# Replacements in a minibinder against a Bacillota cupin domain-containing protein

Target, a cupin domain-containing protein from Bacillota: MNIDRIPPESFSTKYHSHSQQEEFFLVLSGNGTVRLNDESYPVAEGDFFAKPSRQNIAHTIYNSSDTDLIILDIGTIEQEDTCYYPDEDMYLLKSNGQRRIISGSDFNNEWTTEPNADEAGDTL

Starting minibinder: NRHRVIGPIPEPLTPEQEEYFEELMRLRDEIREVARELMEEDTSERRRRAIDLVKEAMETIRKIGPNAPYFPVKNN

In silico complex, binder last:
Amino acid sequence: MNIDRIPPESFSTKYHSHSQQEEFFLVLSGNGTVRLNDESYPVAEGDFFAKPSRQNIAHTIYNSSDTDLIILDIGTIEQEDTCYYPDEDMYLLKSNGQRRIISGSDFNNEWTTEPNADEAGDTL
Amino acid sequence: NRHRVIGPIPEPLTPEQEEYFEELMRLRDEIREVARELMEEDTSERRRRAIDLVKEAMETIRKIGPNAPYFPVKNN
């Protein structure tokens, strides 16, 4: 749980989604713009939004005003969670207290778990 | 005085969904009050109350529907 202060002309975070974490955001003071699932919404004091689990909805909050934007930010604690950053094509993998980062370009769909793929027989 | 949840709201809501939406707005107002208290003095009791209220709000959202957008309806 956090109370976040976003200065003028600043983002809360990079635009991202969670695979497991559920989040709730409530504007306590100020106004700004939320990019949510690639659409932009004006927000002001008293507005809120929630991200229920497993919807792969990306978000970021931008303070387009000249005053501080104050937001209540409450998320669930998950042992396993993948954050995806669509603008950068980056994955943040959270597992067993470890954090690992991989680019989308590093996925290799040609690698196989088959131990005998190079023997005489069928191809992959 | 319309309070907003960001996202599209399917229309029309059933009477049961409207009741849950009204409950959600009451919970939001309670969360705002506890958050203001937290900004004055950050205590474990106030943090726990805020977390519990948000848990109730998230459960209420799920009762409206897993894919339900949570905006007040706008007349344009």

Every structure and outcome here is computed, and none has experimental confirmation.

## I6L and L24K

Binding under I6L and L24K is predicted to be severely impaired relative to the template, the best design so far and here the starting one. Binder Ile6, in the first strand, rests on target Tyr41, and Leu24, in the first helix, on target Phe48. The mutant has no reliable pose. Lysine may suit that aromatic surface poorly, but either replacement could be responsible.

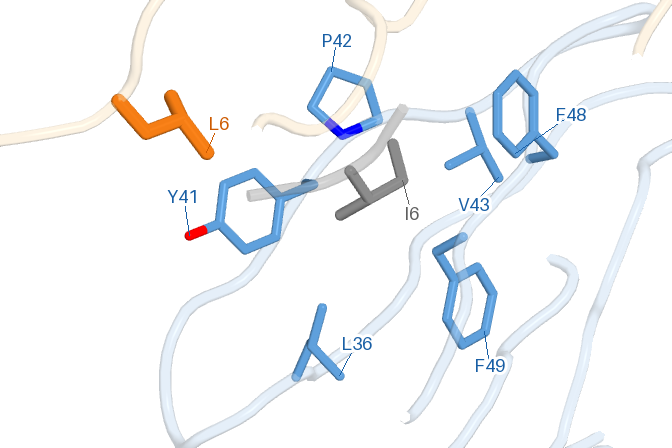
I6L laid onto the template's pose near target Tyr41 and Phe48, with the old side chain gray, the new one orange and target residues blue. Only one of the repeated predictions is pictured each time, with dashes for its possible hydrogen bonds; only those that persist from model to model count as bonds in the text.

## R4I and V34A

The model suggests that R4I and V34A leave affinity far lower than before. Neither binder position holds a steady contact in the template. Ile4, in the first strand, now reaches target Phe48, while helical Ala34 stays unengaged. The pose shifts: binder Val5 finds target Phe49, but Ile6 leaves target Tyr41 and Pro66 loses its backbone hydrogen bond to target Gln55. The new hydrophobic contacts apparently do not compensate.

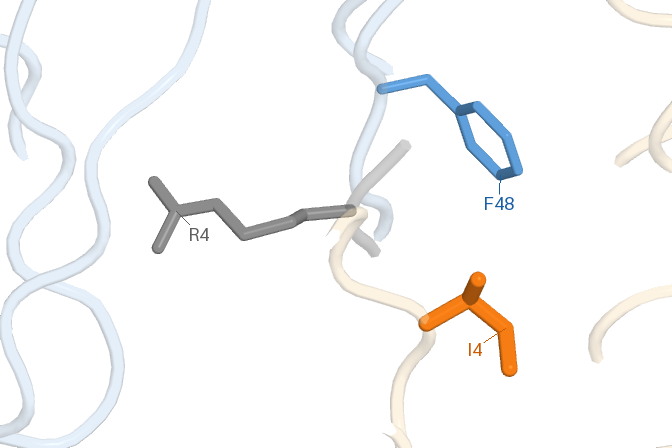
R4I beside target Phe48, with the old binder laid onto the new pose.

## R28L and R62Y

The R28L/R62Y mutant, modelled with the target, is seemingly a weaker binder. Arg28, in the binder's first helix, lies against target Leu26 and Phe48 and hydrogen-bonds to the Gly46 backbone. Leu28 touches Phe24 and Phe48 but cannot make that bond. In the second helix, Tyr62 gives up the salt bridge to target Glu22 and finds no steady partner. Either polar loss could matter.

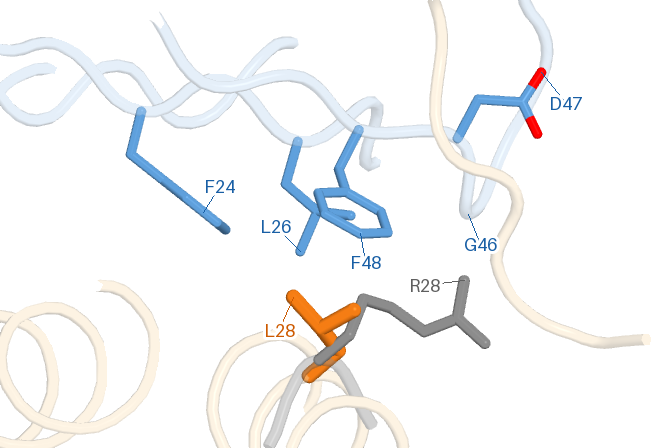
R28L among target Phe24, Leu26, Gly46 and Phe48.

## M25P and M39W

For predicted binding, M25P and M39W are very harmful. Both sit in the binder's first helix, where Met25 covers target Phe48 and Met39 meets target Ile3 and Leu28. No trustworthy complex emerges. Proline may disrupt the helix, and tryptophan may be too bulky for a site filled by flexible methionine.

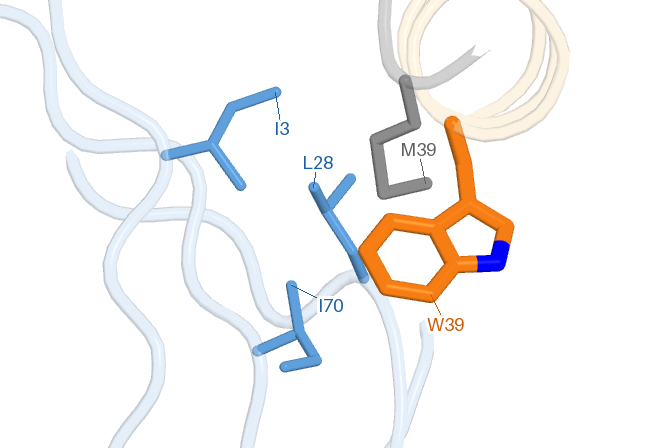
M39W near target Ile3, Leu28 and Ile70.

## M25I and R28E

Binding under M25I and R28E is expected to be badly impaired. Binder Met25 and Arg28 both lean on target Phe48, and the mutant cannot be placed with confidence. Glutamate reverses the charge near target Asp47 and cannot donate a hydrogen bond to Gly46, a plausible cause, though branched isoleucine may also fit poorly.

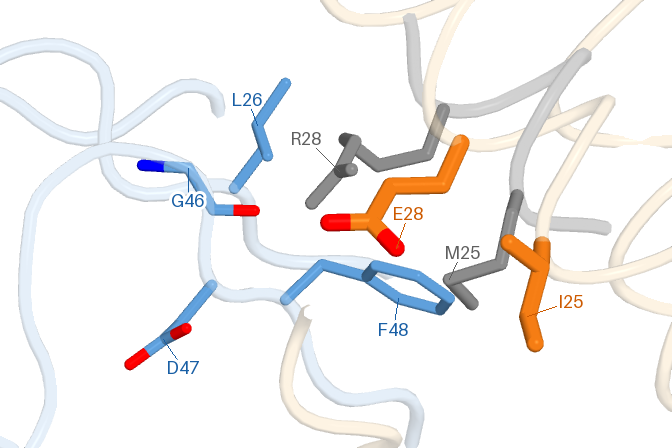
R28E and M25I near target Leu26, Gly46, Asp47 and Phe48.

## I6M and I61M

The model suggests that I6M and I61M leave affinity about where it was. Binder residue 6 trades target Tyr41 for Leu36. In the second helix, Met61 settles against target Ala50, which Ile61 only grazes, but binder Met58 loses that same partner. Hydrophobic contact seems merely redistributed, and the template stays.

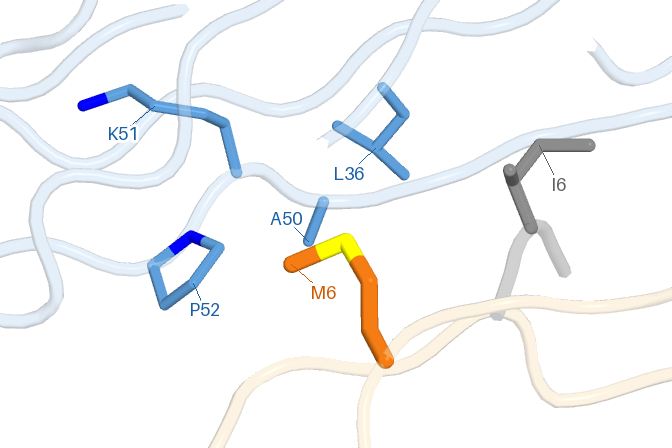
I6M near target Leu36, with the old binder laid onto the new pose.

## L24P and I51M

The modelled L24P/I51M mutant is seemingly a much weaker binder. Binder Leu24 covers target Phe48, whereas Ile51, in the second helix, only brushes target Met1 and Ile74. With no dependable pose, new contacts are unknown. A helix-breaking proline at the interface is the likelier culprit.

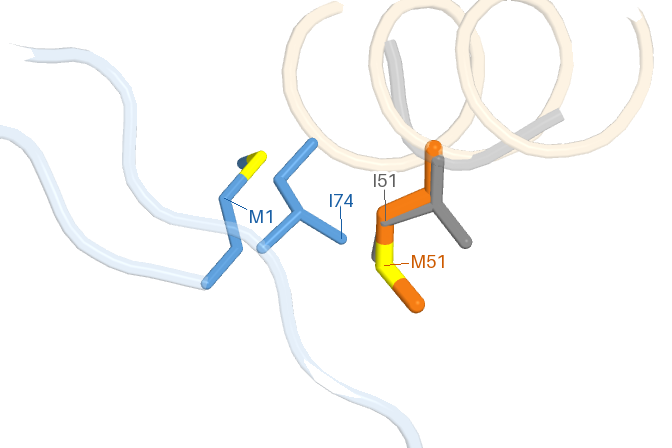
I51M near target Met1 and Ile74.

## A35L and M39S

For computed binding, A35L and M39S are strongly detrimental. Binder Ala35 and Met39, a helical turn apart, share target Leu28, and Met39 also reaches target Ile3. The mutant finds no convincing pose. Leucine may crowd a close approach, while small, polar serine would leave hydrophobic surface uncovered.

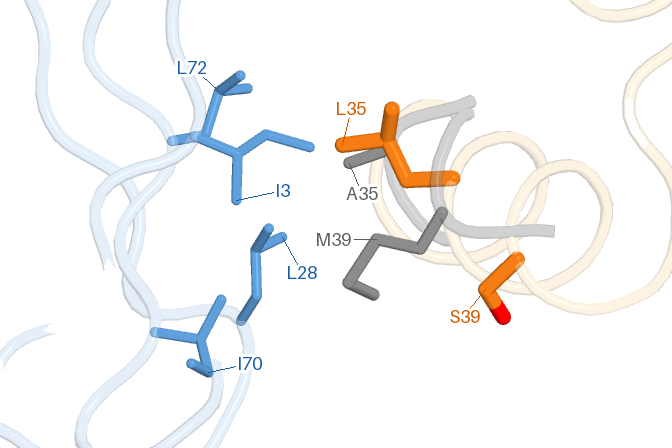
A35L and M39S facing target Ile3, Leu28, Ile70 and Leu72.

## R4H and L38I

Binding under R4H and L38I is predicted to be improved. Where binder Arg4 has no steady partner, His4 touches target Gly46, hydrogen-bonds to Asp47 and pairs backbones with Phe48. In the first helix, Ile38 keeps leucine's contact with target Met1 and adds Ile3. Binder Ile6 gains target Asp47 and Phe48, although Pro66 releases target Gln55 and Phe71 leaves target Tyr41. Strand pairing and broader packing could both contribute. This mutant becomes the template.

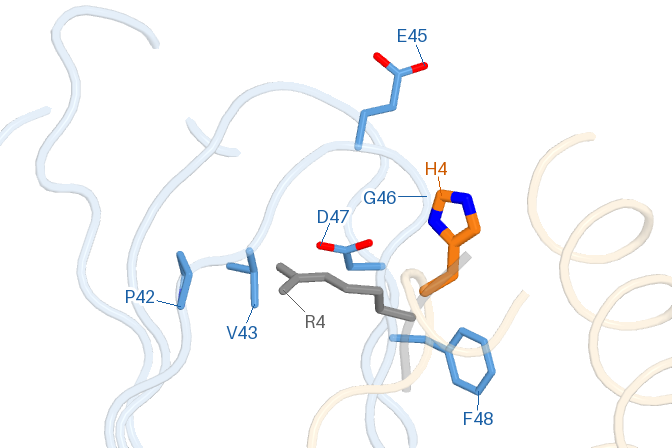
R4H alongside target Gly46, Asp47 and Phe48.

## R62I and F71D

The model suggests that R62I and F71D leave affinity lower than before. Binder Ile62 cannot keep the salt bridge to target Glu22 and makes no steady contact. In the second strand, Phe71 lies on target Pro52 and Ile57, whereas Asp71 merely skims Gln55. A charge pair and an aromatic contact disappear together, so their costs cannot be separated.

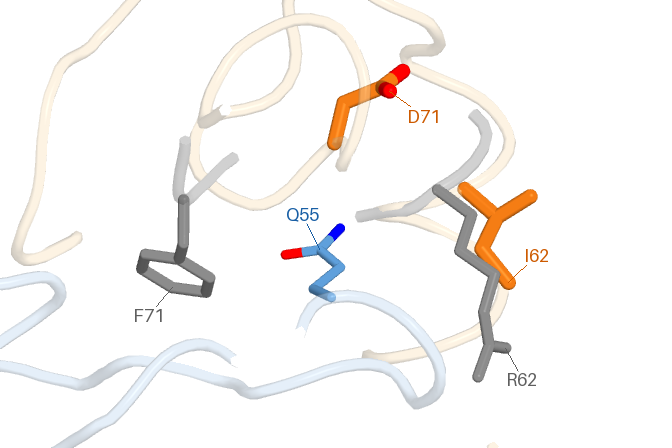
F71D and R62I with target Gln55, the old binder laid onto the new pose.

## R36F and P72L

The R36F/P72L mutant is seemingly a stronger binder in the modelled complex. In the binder's first helix, Arg36 hardly reaches target Glu45, but Phe36 rests on target Leu28. In the second strand, Pro72 grazes target Asn37 and Ile57, while Leu72 nestles against Tyr41 and Phe49. Both put nonpolar bulk on hydrophobic surface, and removing proline may also ease strand pairing.

The pose shifts. Binder Ala35 gains target Leu72, and Met58 and Ile61 gain target Pro52, while His4 loses its contacts with target Gly46, Asp47 and Phe48. This mutant becomes the template, carrying R4H and L38I along.

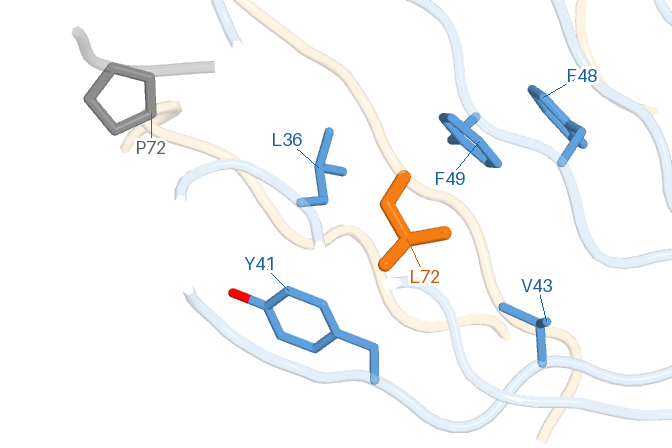
P72L near target Tyr41 and Phe49, with the old binder laid onto the new pose.

## L24Y and I38V

For predicted binding, L24Y and I38V are harmful. Binder Tyr24 still touches target Phe48, and Val38 still touches target Met1 and Ile3. Despite some gains elsewhere, binder Met25 and Arg28 lose Phe48, and Arg28 loses its bond to target Gly46. The larger tyrosine may displace its neighbours, or the shorter valine may fill its site less well.

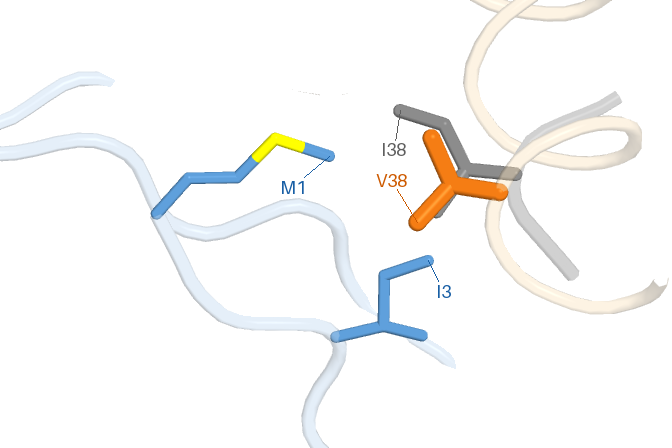
I38V against target Met1 and Ile3.

## A50V and A68V

Binding under A50V and A68V is computed to be preserved. In the binder's second helix, Val50 firms up alanine's faint contact with target Ile74. Loop residue 68 keeps its hydrogen bond to target Ser53, which uses the binder's backbone and so needs no particular side chain. Binder Ile51 gains target Met1 and Asn67 bonds to target Gln55, without evident benefit. The template stays.

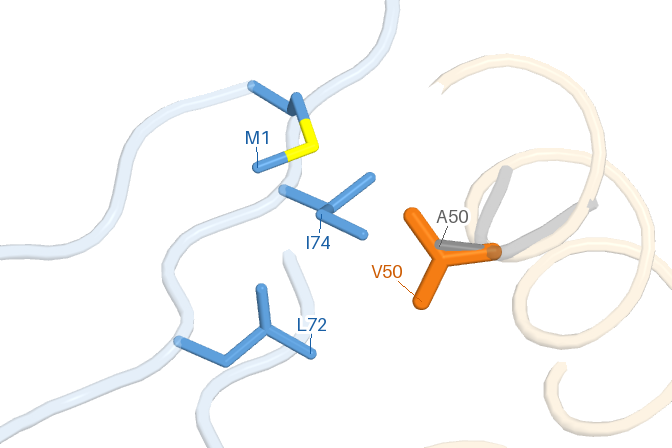
A50V near target Met1, Leu72 and Ile74.

## L24E and L72W

The model suggests that L24E and L72W leave affinity much lower than before. Binder Glu24 still meets target Phe48, and Trp72 still meets target Tyr41 and Phe49, so the contacts do not explain the drop. A carboxylate against an aromatic face, or an oversized indole, could be costly.

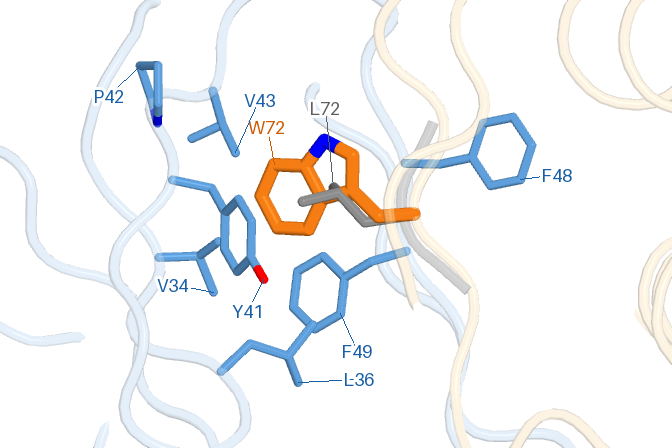
L72W near target Tyr41, Val43 and Phe49.

## V5I and D52E

The modelled V5I/D52E mutant is seemingly no different as a binder. Neither position 5, in the binder's first strand, nor 52, in its second helix, steadily contacts the target before or after. Such conservative replacements plausibly go unnoticed, and neither is kept.

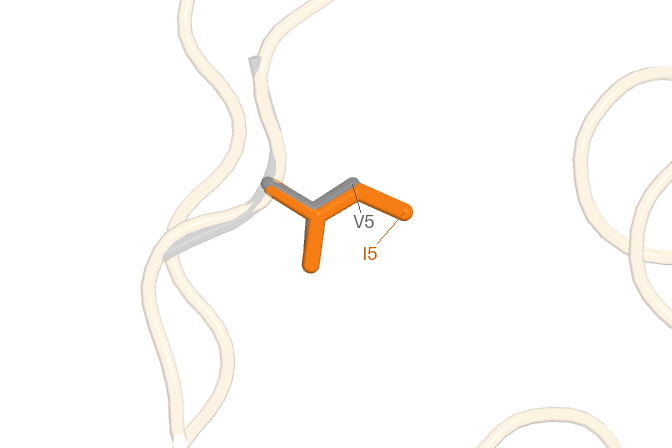
V5I, with no target residue close enough to draw.

## R28A and A68V

For expected binding, R28A and A68V are inconsequential. Binder Ala28 keeps target Phe48 but loses Leu26 and the Gly46 hydrogen bond, while Val68 retains its backbone bond to target Ser53. Binder Arg32 picks up target Leu26 and packs against Glu45, perhaps compensating. Arg28 thus looks dispensable in this template, which is retained.

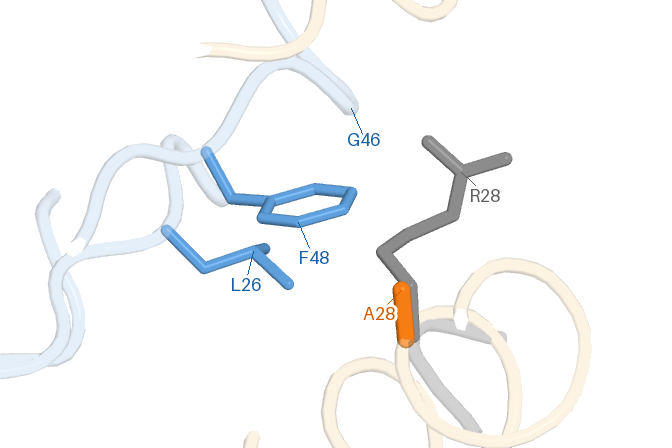
R28A near target Leu26, Gly46 and Phe48.

## I9F and A50V

Binding under I9F and A50V is predicted to be essentially unchanged. Binder loop residue 9 has no steady target contact as either side chain. Val50 meets target Met1 and Ile74 more fully than alanine, and binder Ile51 gains Met1. Extra packing here again brings no clear reward, and the template stays.

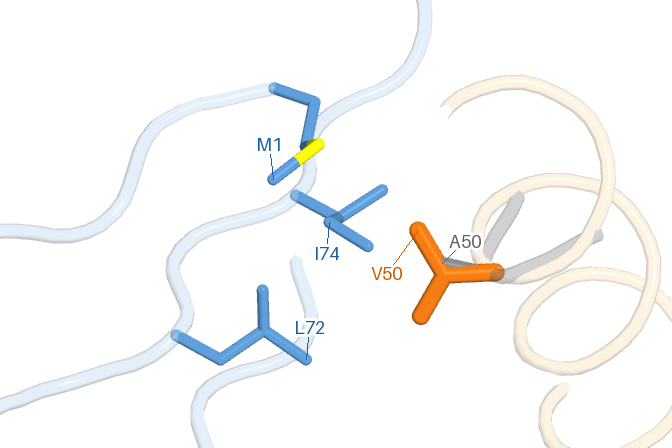
A50V beside target Met1, Leu72 and Ile74.

## What the target wants from a binder

The best design carries R4H, L38I, R36F and P72L. Its interface is confidently modelled, and it is predicted to bind far better than the starting design.

Final sequence: NRHHVIGPIPEPLTPEQEEYFEELMRLRDEIREVAFEIMEEDTSERRRRAIDLVKEAMETIRKIGPNAPYFLVKNN

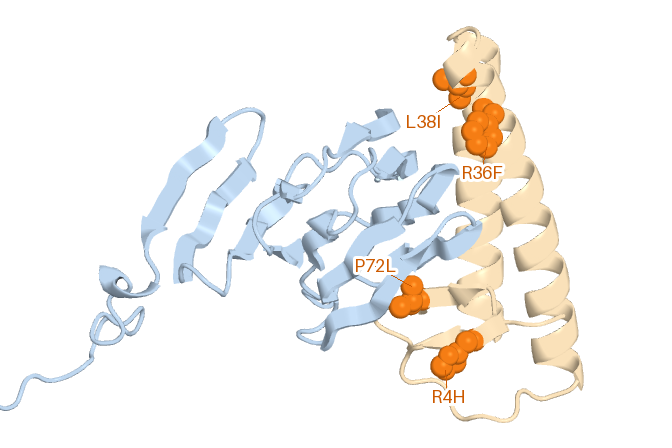
The whole final complex, with the target pale blue, the binder pale orange and side chains that differ from the start as orange spheres.

The predictions favor hydrophobic helical faces laid across the target's strands. Binder Leu24 and Met25 cover target Phe48, and Ile31, Val54 and Met58 gather around target Phe24. Small Ala35 and aromatic Phe36 meet target Leu28, while Ile38 and Met39 cover target Ile3.

They also favor a binder strand along the target's edge. Binder Phe71 and Val73 pair backbones with target Ala50 and Phe48, and a medium aliphatic side chain at 72 sits on target Tyr41 and Phe49. Binder Arg32 and Arg62 complement target Glu45 and Glu22, and both mutants lacking Arg62 fare worse. Alanine is tolerated at 28, and extra bulk at 50 adds little.

Replacements come in pairs, so individual blame is inferred. The predictions argue against proline in the first helix, charge at 24, acid at 28 or 71, tryptophan at 39 or 72, and enlarging 35 while shrinking 39.